# Fitting a helical minibinder to a plant UDP-glycosyltransferase domain

A tryptophan, flanked by phenylalanines and leucines, marks the binding site on this target, a UDP-glycosyltransferases domain-containing protein from Pentapetalae. The site is built from helices, and the binder is a three-helix protein of 63 residues. Every structure and binding outcome here is computed, not measured.

Target sequence: MSWLNDKHNGSVVYVSFGSAAKLGVDQMEEVAWALKGSGYHFLWVVRATEQAKLPAGFLEETSEKGLVVTWCPQLEVLSHKSTGCFVTHCGFNSVLEALSLGVPMVAVPQWTDQPTNAKFVEDVWGIGIRAQREKEGIVKREVLEGCIKEVMVGEKGEGVRKNANKWKKLATEAIDEGGSSDKNIDEFVAKLM

Starting binder: MSKIERAFEALLERIREDGSEKGQELYEMMQNAQRQALEEGASPEQWLRIFRIFLGAFEAIKQ

Predicted starting complex, target first:
């Protein structure tokens, strides 16, 4: 966490593909060089058993800008003022966290429900961009780098950040015990009938 | 079942009745979230957060 404290607001790319992720060597390489090419500071969670897949020279070449860790407290990272976007597999818990904390996403779904979650991130909630896969099933570095830059500073990214703030406010509205929140739930249910 | 859990069920049924492709996708996503919330013993605060997010998504797809 101290590493993040030194960074300007919204300047860090946080990367996590989830606890079960086992990216192929080719996909790991594309992610690594996209992060370097983006020019942003980055915090990338890579399990110890997967770190051998990082390209030769990557850690040395990016030591001034990036940090690779085996684990970090994801909620604290996502809530940190320095975090500008979340490159994620779009597991639903990660999507819910990003929505609740107002963090723009670059979606790189892997399997299961993640492609549908990523679709909603971009098309319904509007808080992210899906990184398109190439013919061979991987996301190329140019595509991923472009998505990161667009979210961080692009025109589409402005709309994404605005939507992210909207969802954060909605998701974090105070709950009054025995008060207006109970009445609001009752009113909602009545409207559905 | 608690009040928020009943509201969640009511929203889930309303989404199921929508009939659109996005409605069906949202329904399945919401079912998975409900299952996980019940299994993990979600707090009232967590239930309400999830509810608001799905209600907002439903309103967005109905435009």
């Amino acid at each position: 966490m101290s590493w993040l404290n030194d960074k300007h607001n919204g300047s860090v790319v946080y990367v996590s593909f989830g606890s079960a992720a086992k990216l192929g060597v080719d996909q790991m390489e594309e992610v690594a060089w996209a992060l370097k090419g983006s020019g942003y500071h980055f915090l990338w969670v890579v399990r110890a058993t997967e770190q051998a897949k990082l390209p030769a020279g990557f850690l040395e070449e990016t030591s001034e800008k990036g940090l690779v860790v085996t684990w970090c407290p994801q909620l604290e990272v996502l809530s940190h003022k320095s975090t500008g976007c979340f490159v994620t597999h779009c597991g639903f818990n990660s999507v819910l966290e990003a929505l609740s904390l107002g963090v723009p996403m670059v979606a790189v779904p892997q399997w299961t429900d993640q492609p549908t979650n990523a679709k909603f991130v971009e098309d319904v909630w509007g808080i992210g961009i899906r990184a398109q896969r190439e013919k061979e099933g991987i996301v190329k570095r140019e595509v991923l780098e472009g998505c990161i830059k667009e979210v961080m500073v692009g025109e589409k990214g402005e709309g994404v950040r605005k939507n992210a703030n909207k969802w954060k406010k909605l998701a974090t509205e105070a709950i009054d015990e025995g008060g207006s929140s109970d009445k609001n739930i009752d009113e909602f249910v009545a409207k559905l009938m | 079942m608690s009040k928020i859990e009943r509201a969640f069920e009511a929203l889930l049924e309303r989404i199921r009745e929508d009939g659109s492709e996005k409605g069906q996708e949202l329904y399945e996503m919401m079912q998975n979230a409900q299952r996980q919330a019940l299994e993990e013993g979600a707090s009232p605060e967590q239930w309400l957060r999830i509810f608001r997010i799905f209600l907002g998504a439903f309103e967005a797809i109905k435009q």

That tryptophan is target W125. Binder helix 3 lies against it and against target L96 and L99. Helix 2 covers target F92 and F120, while helix 1 meets target I185, F188 and L192. Each variant is made from, and compared with, the incumbent, the best design so far.

## 1. M29F

Predicted affinity for M29F is severely compromised. Binder M29, on helix 2, nestles among target F92, T116, F120 and W125, whereas the variant has no reliable bound position. A rigid ring probably cannot fit where flexible methionine does. The starting design remains the incumbent.

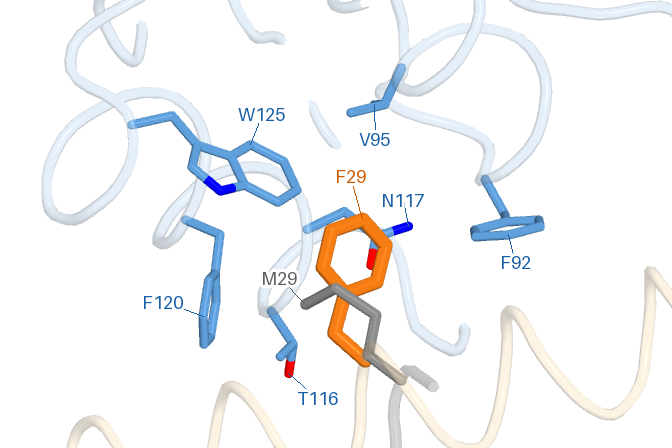
M29F among target F92, T116, F120 and W125, with the old side chain gray, the new one orange and target residues blue. Dashes in these pictures mark polar contacts in a single prediction; the text goes by what most predictions agree on, which may be fewer bonds.

## 2. L11R+E25M

When it comes to L11R+E25M, modelled binding gets much worse. Binder L11 rests on target F188, and binder E25 forms a salt bridge with target K119. The variant cannot be placed with confidence and is dropped. Either charging a hydrophobic contact or removing the ion pair could be responsible.

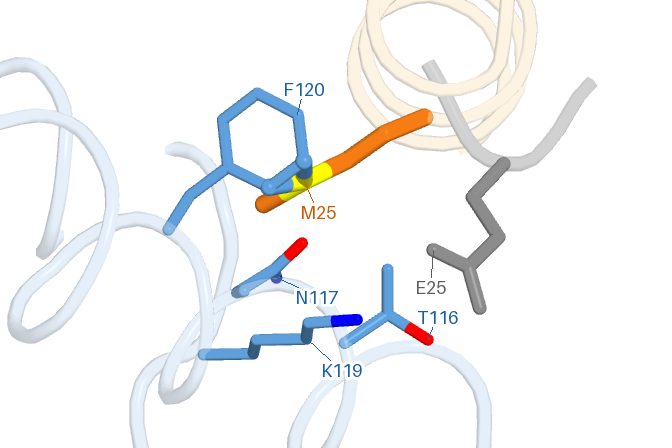
E25M beside target T116, K119 and F120.

## 3. L26G+E45D

The predicted effect of L26G+E45D is a large decrease in binding. Binder L26 touches target F120, and binder E45 touches target I175, but the variant finds no convincing placement. Glycine removes a hydrophobic side chain and may loosen helix 2, while aspartate shortens the reach from helix 3. Neither change is kept.

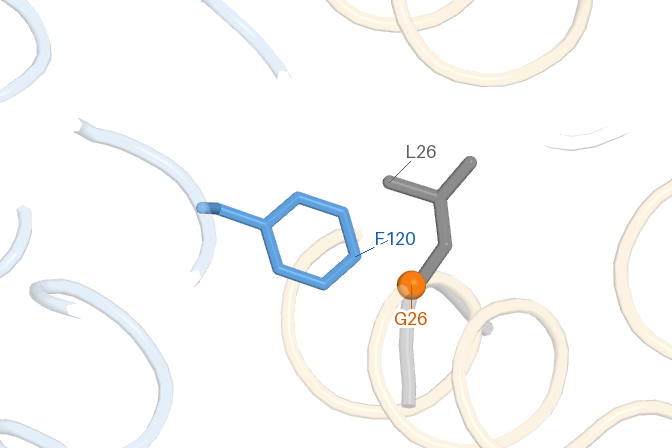
L26G next to target F120.

## 4. E21P+E25P

For E21P+E25P, the interface is predicted to bind far worse. Binder E21 has no lasting target contact, but binder E25 meets target T116, K119 and F120. Prolines likely disrupt helix 2, besides removing the salt bridge. No dependable complex emerges, and the incumbent stands.

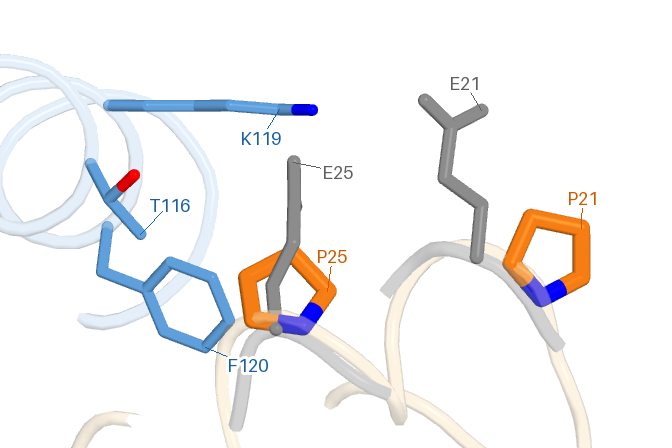
E21P+E25P laid onto the earlier design's pose, near target T116, K119 and F120.

## 5. K3N+I53Y

Expected affinity for K3N+I53Y falls sharply. Binder K3 pairs with target D186, and binder I53 sits among target L96, L99, W125 and A171. The variant's position is unresolved, and it is discarded. Tyrosine may overfill that hydrophobic hollow, though the lost lysine charge could also matter.

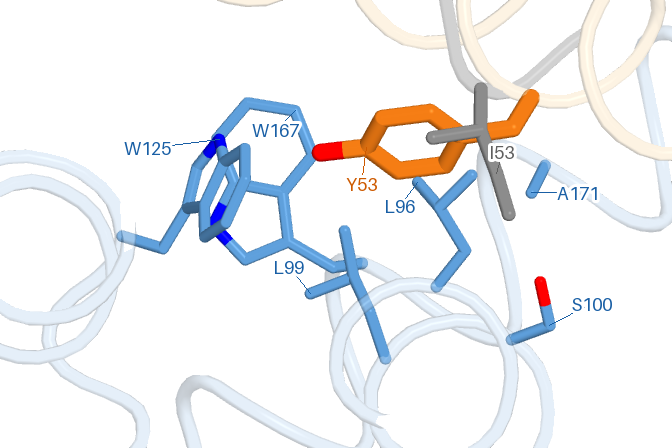
I53Y among target L96, L99, W125, W167 and A171.

## 6. F51L

With F51L, predicted binding stays about where it was. Leucine keeps this helix 3 position in touch with target F188, suggesting that a ring is not essential. Elsewhere, a hydrogen bond to target N93 passes from binder Q36 to binder E40. The incumbent retains F51.

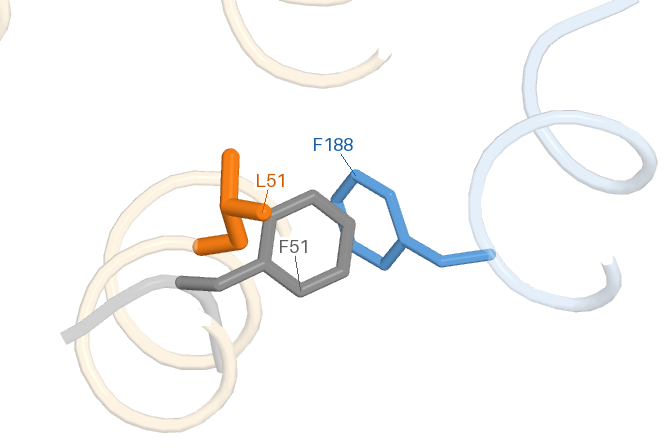
F51L beside target F188.

## 7. K22L

The computed effect of K22L is an increase in binding. Binder K22, on helix 2, only grazes target F120 and D123, whereas leucine settles against F120. Covering that ring with a nonpolar side chain plausibly explains the gain, even as binder K3 loses its packing against target D186. This variant becomes the incumbent.

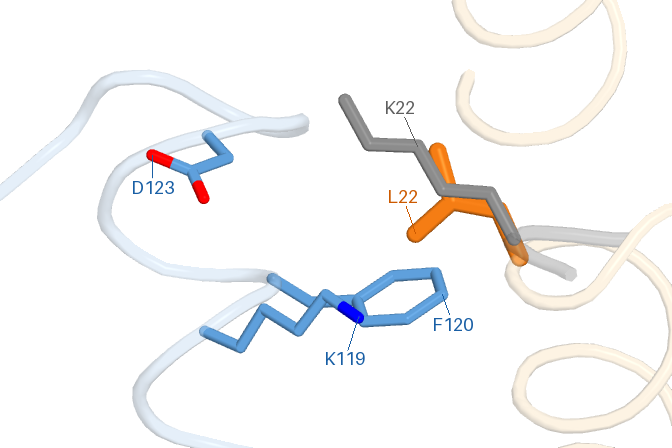
K22L near target K119, F120 and D123.

## 8. A7T+A57F

For A7T+A57F, the modelled interface binds much worse. Binder A7 skims target I185, F188 and V189, while binder A57 lies against target W125. The variant has no trustworthy pose and is set aside. Phenylalanine probably crowds the tryptophan, although branched threonine may also fit poorly in helix 1.

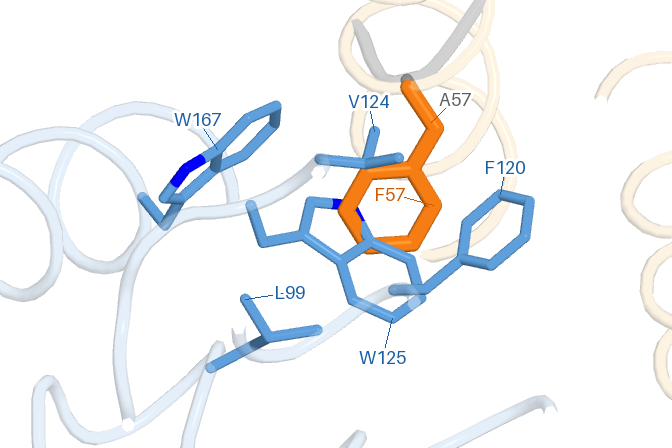
A57F laid onto the earlier design's pose, near target F120, V124 and W125.

## 9. L48T+F54Y

Predicted affinity for L48T+F54Y is greatly reduced. Binder L48 contacts target I175, S181 and I185, but the smaller, more polar threonine only brushes the latter two. Binder Y54 keeps target F92 and adds W125, while binder M29 loses both. Either disturbance to packing could explain the drop, and the incumbent holds.

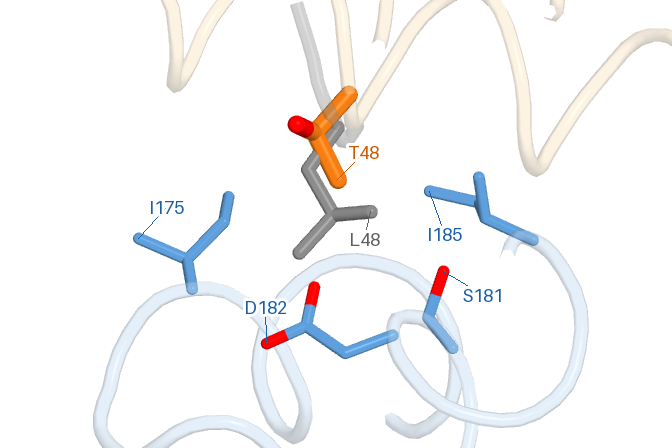
L48T near target I175, S181 and I185.

## 10. E25L

When it comes to E25L, computed binding gets far worse. Binder E25 leans on target T116 and F120 and pairs with K119. Leucine offers nonpolar surface but no charge, and the binder's placement becomes uncertain, which points to the salt bridge as important. E25 stays.

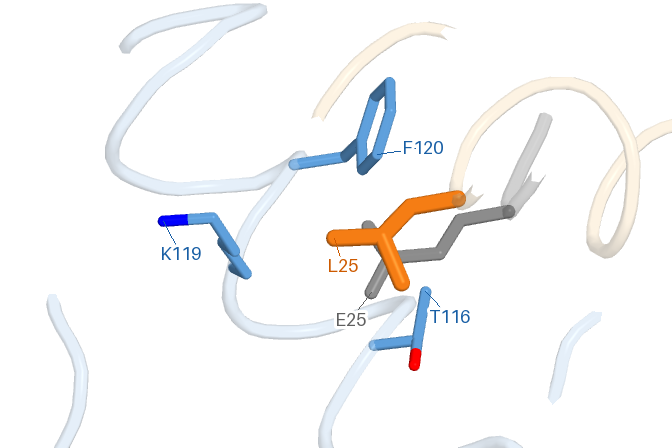
E25L beside target T116, K119 and F120.

## 11. I4V+R49I

The prediction for I4V+R49I is an increase in binding. Binder V4 preserves the contact with target I185. Binder I49 touches target A171, as arginine does, and also reaches I175, so a compact hydrophobic residue may suit this nonpolar patch. Binder I53 gains a backbone hydrogen bond to target W125, while binder I61 leaves target V124. Neither change is tested alone, and both enter the incumbent.

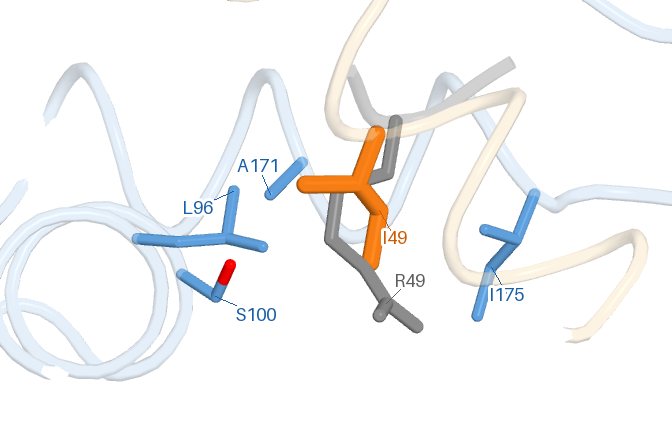
R49I among target L96, S100, A171 and I175.

## 12. A57W

For A57W, the interface is expected to bind far worse. Binder A57 meets target W125 with just a methyl group, and tryptophan leaves no credible bound arrangement. As with A57F, the likely problem is too little room between the helices. Alanine is retained.

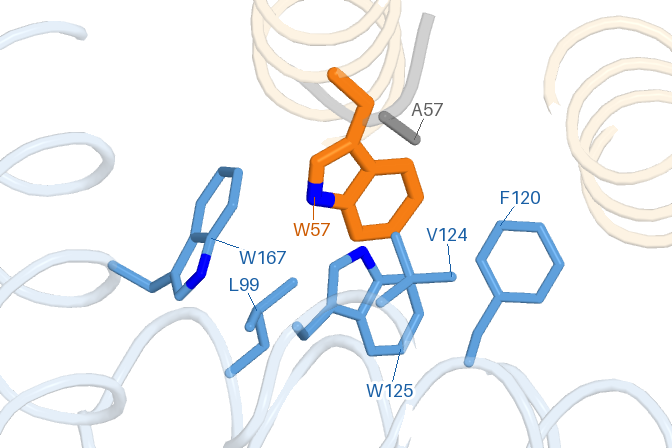
A57W near target F120, V124 and W125.

## 13. K3Y+L55Q

Modelled affinity for K3Y+L55Q is badly compromised. Binder Y3 still touches target I185, but a hydrogen bond replaces the salt bridge to target D186. Binder L55 lies against target F188, which polar glutamine hardly reaches. Both losses may contribute, and the incumbent is unchanged.

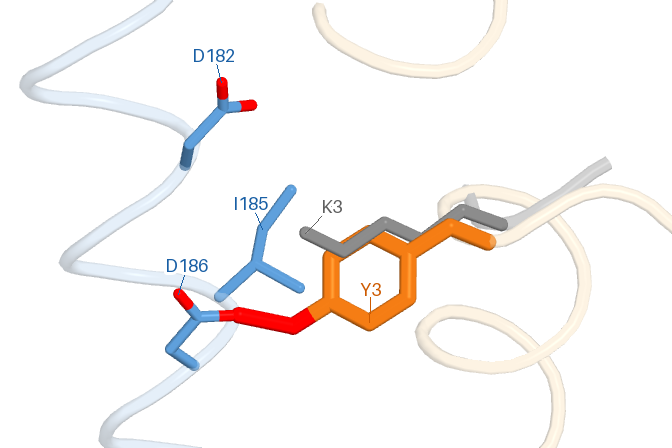
K3Y beside target D182, I185 and D186.

## 14. E25K

With E25K, predicted binding gets much worse. Binder K25 keeps contact with target F120 and picks up T116, but the salt bridge to target K119 is gone, and the like charges may repel. Together with E25L, this suggests that packing cannot stand in for the acid. The change is rejected.

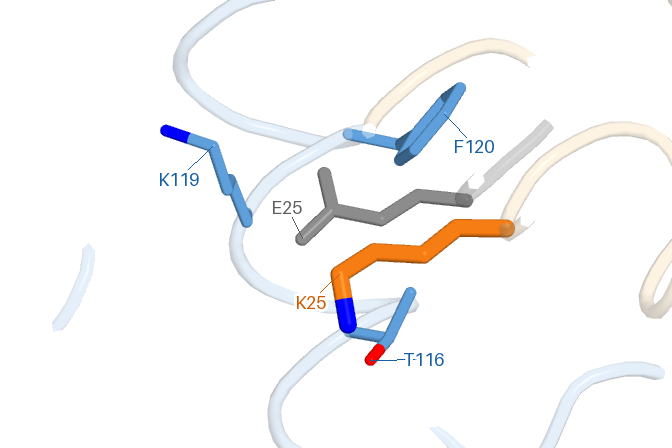
E25K beside target T116, K119 and F120.

## 15. R52V+F54Y

The computed result of R52V+F54Y is an increase in binding. Binder R52 touches target L170 and A174, and valine keeps only A174. Binder Y54 stays on target W125 but gives up F92, which binder Q36 and I50 now contact. Binder I61 returns to target V124. These exchanges do not clearly explain the gain or assign it to either change. F54Y is tolerated here, hinting that L48T is the liability in variant 9, although the backgrounds differ. Both changes join the incumbent.

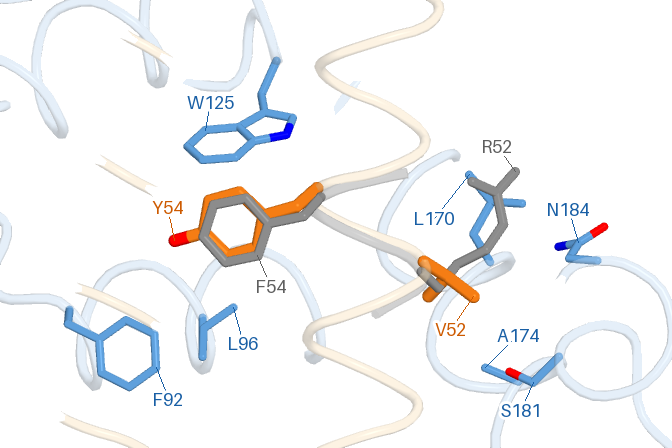
R52V+F54Y with target F92, W125, L170 and A174.

## The resulting design

The best design overall carries I4V+K22L+R49I+R52V+F54Y. It is predicted to bind far better than the start, with a confidently modelled interface.

Final binder: MSKVERAFEALLERIREDGSELGQELYEMMQNAQRQALEEGASPEQWLIIFVIYLGAFEAIKQ

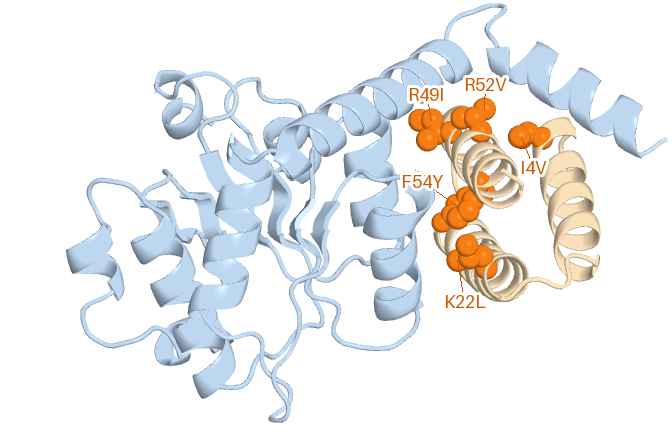
The final complex, with the target pale blue, the binder pale orange and side chains that differ from the start as orange spheres.

## What this target wants

The predictions favor a broad, closely fitted hydrophobic face. On helix 2, binder L22, L26 and flexible M29 cover target F120. On helix 3, binder I49 meets target A171 and I175, while binder I53, Y54 and small A57 surround target W125. Binder L11, F51 and L55 gather around target F188, and leucine serves about equally well at position 51.

Among charged residues, the clearest preference is glutamate at binder position 25, opposite target K119. Support for binder K3 opposite target D186, and for the leucines at binder positions 11, 26, 48 and 55, is less direct because it comes from paired changes. The same caution applies to binder V4, I49, V52, I53 and Y54.

The predictions argue against bulky rings at binder positions 29 and 57, and possibly 53, and against losing the acid at 25. More tentatively, they disfavor glycine or proline in helix 2 and polar replacements for the interface leucines.